Q: The target is a DUF4164 family protein from Halobacteria, and the site is a helical surface rich in charged residues. The binder is an antibody Fv.

Target: MTRTELAAASDTLREAANTAASDLATRLDEQAETVADLADRATGPDHGRLARLEHSLRDIQREADEDVAHRIDTALEEIRVYRATVEGV

Starting design: VH: EVQLVESGGGLVQPGGSLRLSCAASGFTISDYKMNWVRQAPGKGLEWVSWILRFHPATYYADSVKGRFTISRDNAKNSLSLQMNSLRDEDTAVYYCARNPPYSASDGMDVWGQGTTVTVSS VL: DIQMTQSPSSVSASVGDRVTITCRASQGIFNELAWYQQKPGKAPKFLIYAADKLQSGVPSRFSGSGSGTDFTLTISSLQPEDFATYYCLQYMFLSYTFGGGTKVEIK

How should I read the comparisons?

A: All structures and binding effects are computed, and none has been checked by experiment. Each mutant is made from and compared with the reference, the best design so far. Antibody residues carry HC or LC for the heavy or light chain, numbered sequentially along each. Unlabelled residues are the target's.

Q: What does HC His55Arg/Asp106Tyr do?

A: It is predicted to be very harmful. In the reference, HC His55 rests against Glu77, Glu78 and Val81, and HC Asp106 forms a salt bridge with Arg58. The mutant cannot be placed reliably, so blaming the loss of that charge pair is only an inference.

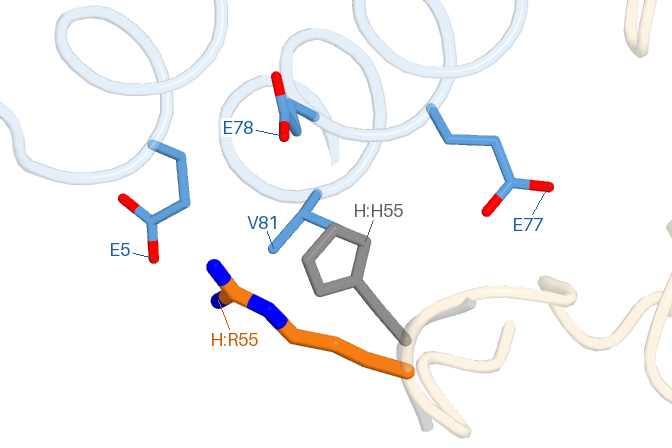
HC His55Arg overlaid on the reference pose near Glu77, Glu78 and Val81, with the old side chain gray, the new one orange and target residues blue. Each close-up shows one of several predicted models, with close polar atoms joined by dashes; the description keeps to bonds found in a majority of the models.

Q: And HC Phe54Ile?

A: The modelled interface improves, and this becomes the reference. Isoleucine keeps the contact with Thr74 and the backbone hydrogen bond to Glu77, and also packs against Glu77. The smaller, branched side chain may fit the helix better.

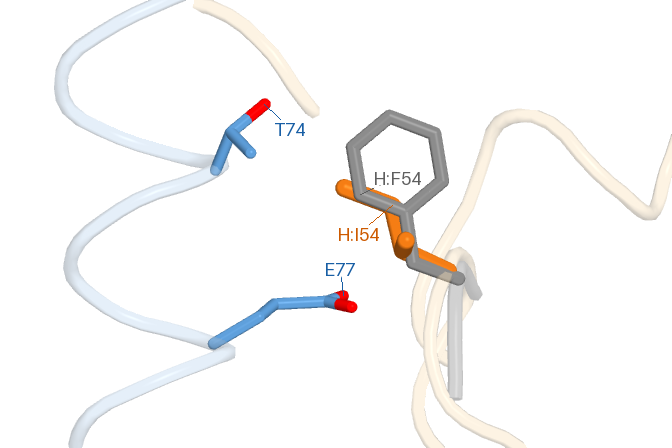
HC Phe54Ile beside Thr74 and Glu77.

Q: What about HC Leu52Arg/LC Glu32His?

A: The predicted effect is strongly negative, with no dependable pose. HC Leu52 normally lies against Glu77, while LC Glu32 hydrogen-bonds to His55 and pairs with Arg58. Histidine lacks the negative charge for that pairing, though either mutation could be responsible.

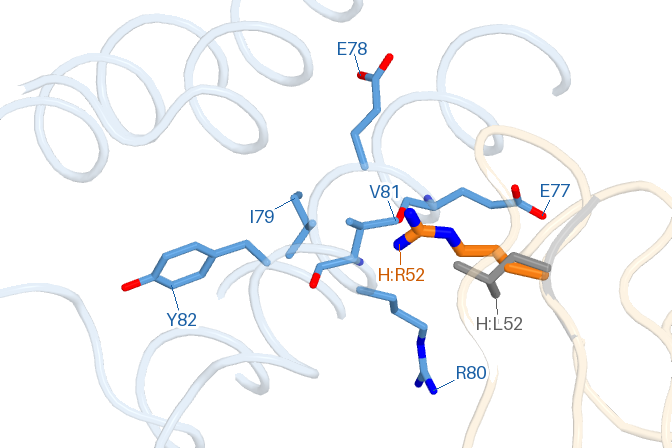
HC Leu52Arg overlaid on the reference pose near Glu77, Arg80 and Val81.

Q: How does HC His55Glu/LC Lys53Tyr fare?

A: It is predicted to be helpful, and both mutations carry forward. HC Glu55 gives up histidine's contacts with Glu78 and Val81, but HC Ile54 now reaches Glu78. LC Tyr53 lies against Arg62 as lysine did, possibly helping by removing a positive charge beside an arginine. Neither mutation can be credited alone.

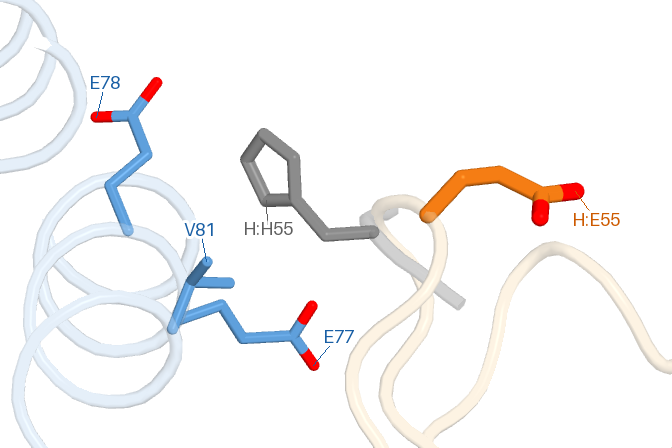
HC His55Glu with Glu77, Glu78 and Val81.

Q: What happens with HC Leu52Tyr/LC Leu94Ile?

A: The modelled interface deteriorates sharply. In the reference, HC Leu52 meets Glu77, and LC Leu94 sits against Arg80, Arg83 and Ala84. A larger ring or different branching may fit poorly, but there is no trustworthy pose to tell.

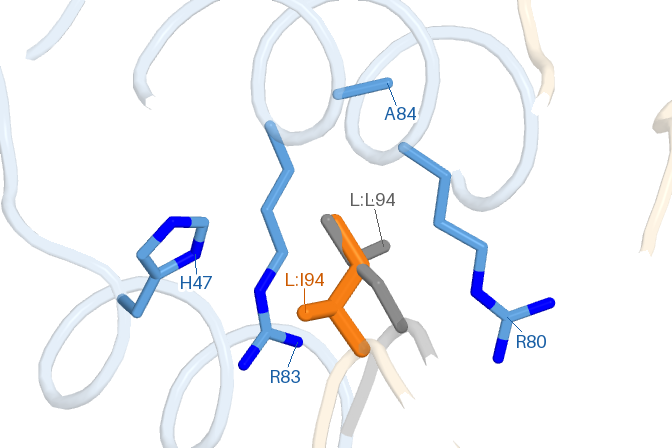
LC Leu94Ile with Arg80, Arg83 and Ala84.

Q: And HC Tyr102His/LC Met92Tyr?

A: The modelled interaction gets much weaker. HC His102 preserves the contacts with Glu66 and His70. LC Tyr92 keeps Ala51 and a backbone hydrogen bond to Arg83 but loses the one to Arg80, and LC Phe30 leaves Ala51. A rigid ring may crowd a spot that suits flexible methionine.

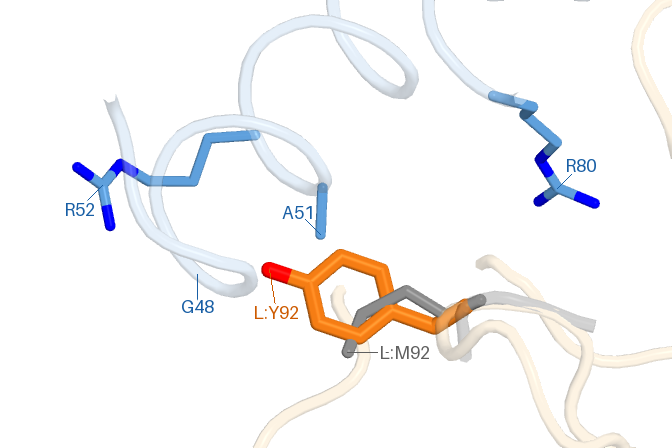
LC Met92Tyr near Ala51, Arg52 and Arg80.

Q: What comes of HC Lys33Gln/LC Tyr49Ile?

A: The predicted effect is negative. HC Gln33 replaces a like-charge encounter with Arg80 by a hydrogen bond, which looks attractive. However, framework residue LC 49 loses its faint touch on Arg62, LC Tyr53 also leaves Arg62, and LC Tyr91 and LC Met92 lose backbone bonds to Arg80. These losses may outweigh the new contacts.

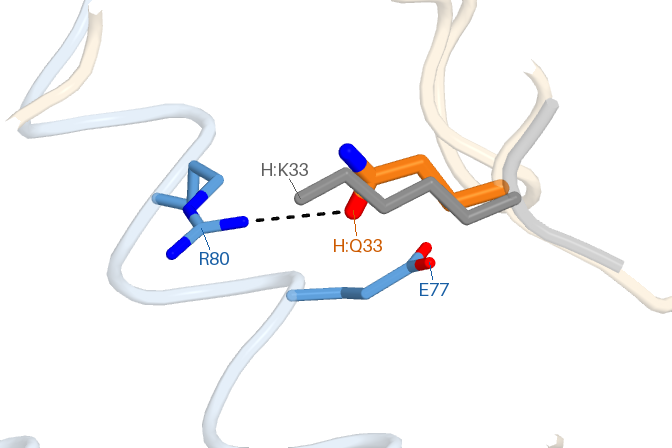
HC Lys33Gln beside Glu77 and Arg80.

Q: How about HC Ala104Lys/LC Tyr91Leu?

A: This pair is predicted to be harmful. HC Ala104 nestles among Arg58, Gln61 and Arg62; lysine keeps only Arg62, adding a hydrogen bond to the Ala64 backbone. LC Leu91 loses tyrosine's packing against Arg58 and its backbone bond to Arg80. Both changes thus remove support from Arg58, a plausible cost.

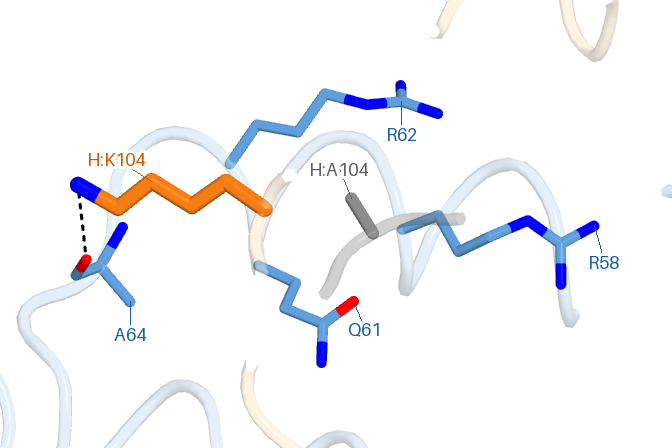
HC Ala104Lys with Arg58, Gln61, Arg62 and Ala64.

Q: What does LC Asn31Leu do alone?

A: It makes the modelled interaction much weaker. Asparagine only grazes His55 and Arg62, whereas leucine settles against His55. Neighbouring LC Glu32 loses its packing with His55 and Arg58, and LC Tyr91 its backbone bond to Arg80. The new contact seems to displace more useful ones.

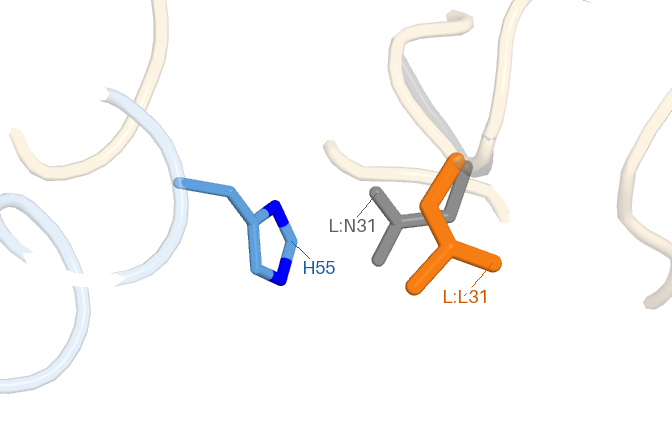
LC Asn31Leu beside His55, with the old binder overlaid on the new pose.

Q: And LC Leu94Arg?

A: The predicted effect is strongly negative. Arginine keeps touching Ala84 and hydrogen-bonds to the backbones of Ala84 and Val86, but abandons Arg80 and Arg83, perhaps through charge repulsion. The pose shifts, and the second heavy-chain binding loop loses contacts with Thr74 and Glu77.

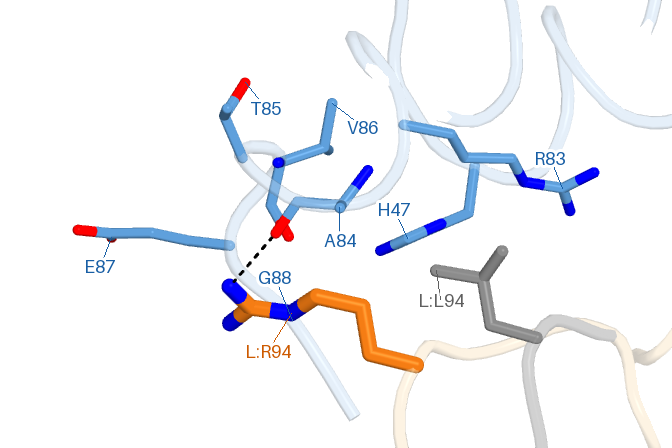
LC Leu94Arg near Arg83, Ala84 and Val86.

Q: How does LC Tyr53Lys/Met92Tyr compare?

A: The modelled interface deteriorates greatly. LC Lys53 hardly reaches Arg62, and LC Tyr92 loses the backbone bonds to both Arg80 and Arg83. LC Phe30 again leaves Ala51, which casts suspicion on LC Tyr92, although no mutant isolates it.

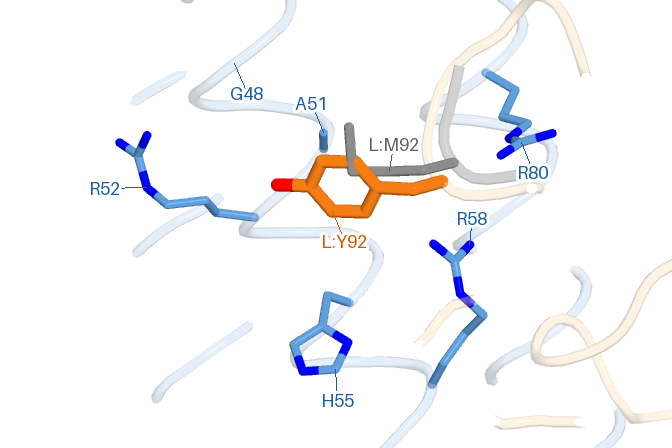
LC Met92Tyr with Ala51, His55, Arg58 and Arg80.

Q: What about HC Arg53Tyr?

A: It is predicted to be very harmful. Arginine forms salt bridges with Asp73 and Glu77 and a hydrogen bond to Thr74. Tyrosine still contacts Glu77 and hydrogen-bonds to Asp73, but both bridges and the Thr74 bond disappear. This acidic patch appears to need a positive partner.

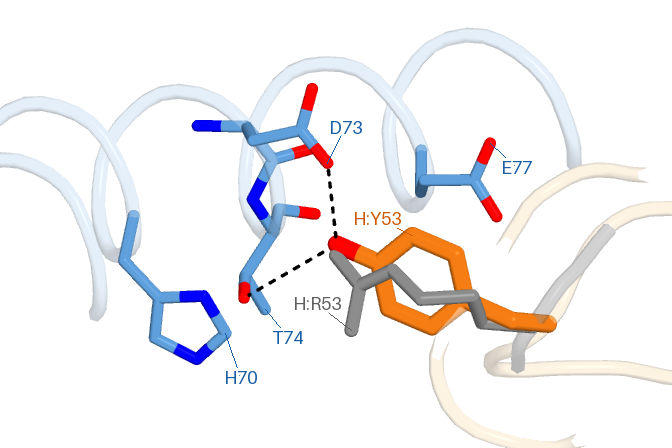
HC Arg53Tyr beside Asp73, Thr74 and Glu77.

Q: And LC Phe30Glu/Asn31Tyr?

A: The modelled interaction gets far weaker, and no reliable pose emerges. LC Phe30 normally covers Ala51, Arg52 and His55, a job ill suited to glutamate. Extra bulk at the lightly engaged LC 31 may also hurt, as the leucine mutant suggests.

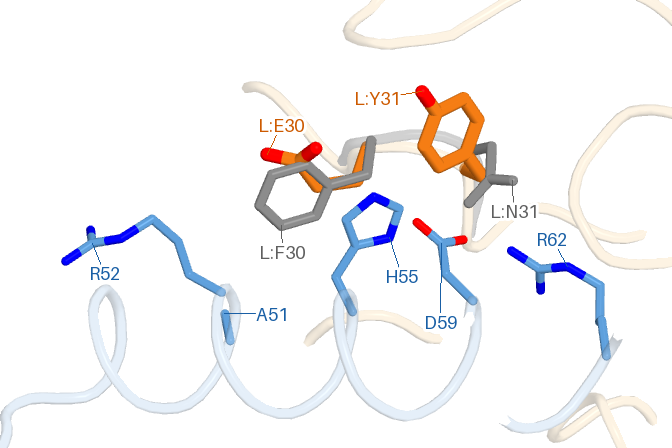
LC Phe30Glu/Asn31Tyr overlaid on the reference pose near Ala51, Arg52, His55 and Arg62.

Q: What follows from LC Tyr53Lys/Tyr91Thr?

A: The modelled interface deteriorates. LC Lys53 still meets Arg62, but LC Thr91 loses the Arg58 contact and only brushes Arg80. As with leucine there, a smaller side chain may fail to replace the ring, though both cases include a second mutation.

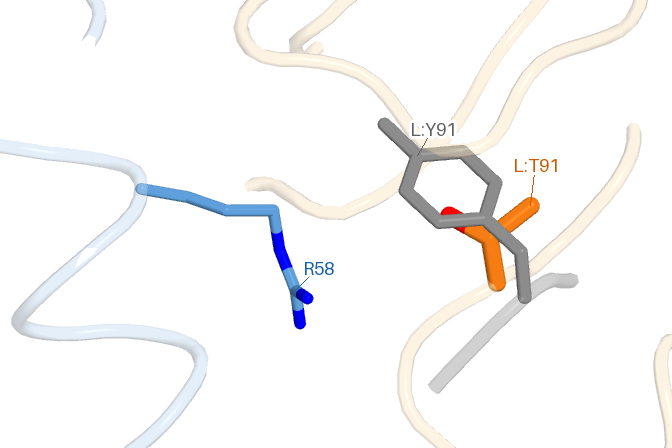
LC Tyr91Thr beside Arg58.

Q: How does HC Glu55Arg/LC Phe93Asp fare?

A: The predicted effect is positive, making this the reference. HC Glu55 has no stable contact, whereas arginine pairs with Glu78 and leans on Val81. LC Phe93 only skims Arg80 and Arg83, whereas aspartate forms a salt bridge with Arg83. Both complement the target's charges, so their shares are unclear. Arginine's fit here also suggests that HC Asp106Tyr is the likelier problem in the first mutant.

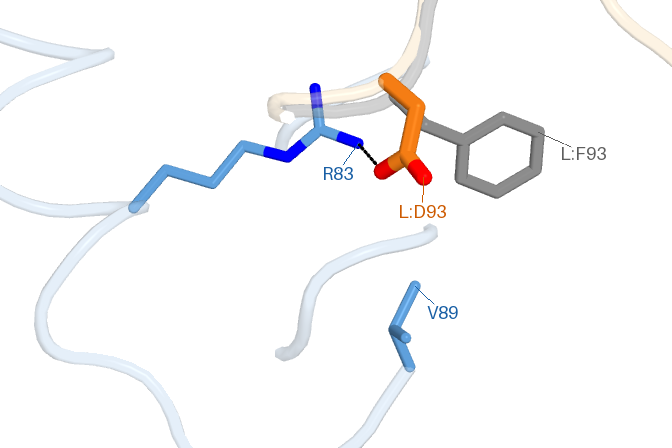
LC Phe93Asp with Arg83 and Val89.

Q: Which design is best overall?

A: This reference, which carries HC Phe54Ile/His55Arg and LC Lys53Tyr/Phe93Asp relative to the start. Its predicted binding is far better, and its interface is modelled with confidence.

Final design: VH: EVQLVESGGGLVQPGGSLRLSCAASGFTISDYKMNWVRQAPGKGLEWVSWILRIRPATYYADSVKGRFTISRDNAKNSLSLQMNSLRDEDTAVYYCARNPPYSASDGMDVWGQGTTVTVSS VL: DIQMTQSPSSVSASVGDRVTITCRASQGIFNELAWYQQKPGKAPKFLIYAADYLQSGVPSRFSGSGSGTDFTLTISSLQPEDFATYYCLQYMDLSYTFGGGTKVEIK

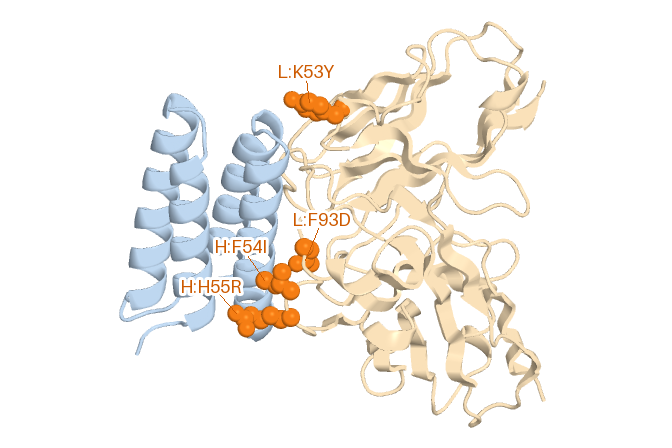
The final complex, with the target pale blue, the binder pale orange and side chains that differ from the start as orange spheres.

Q: So what does this target want from a binder?

A: The predictions favor charges matched patch by patch. HC Arg53 and HC Arg55 face the acidic stretch from Asp73 to Glu78, HC Asp106 and LC Glu32 pair with Arg58, and LC Asp93 meets Arg83.

Around these, they favor aliphatic side chains at HC Leu52, HC Ile54 and LC Leu94, flexible LC Met92, small HC Ala104, and rings at LC Phe30, LC Tyr53 and LC Tyr91. Many of these preferences rest on paired mutations and are tentative.

The clearest things to avoid are losing the positive charge at HC 53, putting arginine at LC 94 and adding hydrophobic bulk at LC 31. In these models, a new contact seldom pays if it disturbs existing ones around Arg58 and Arg80.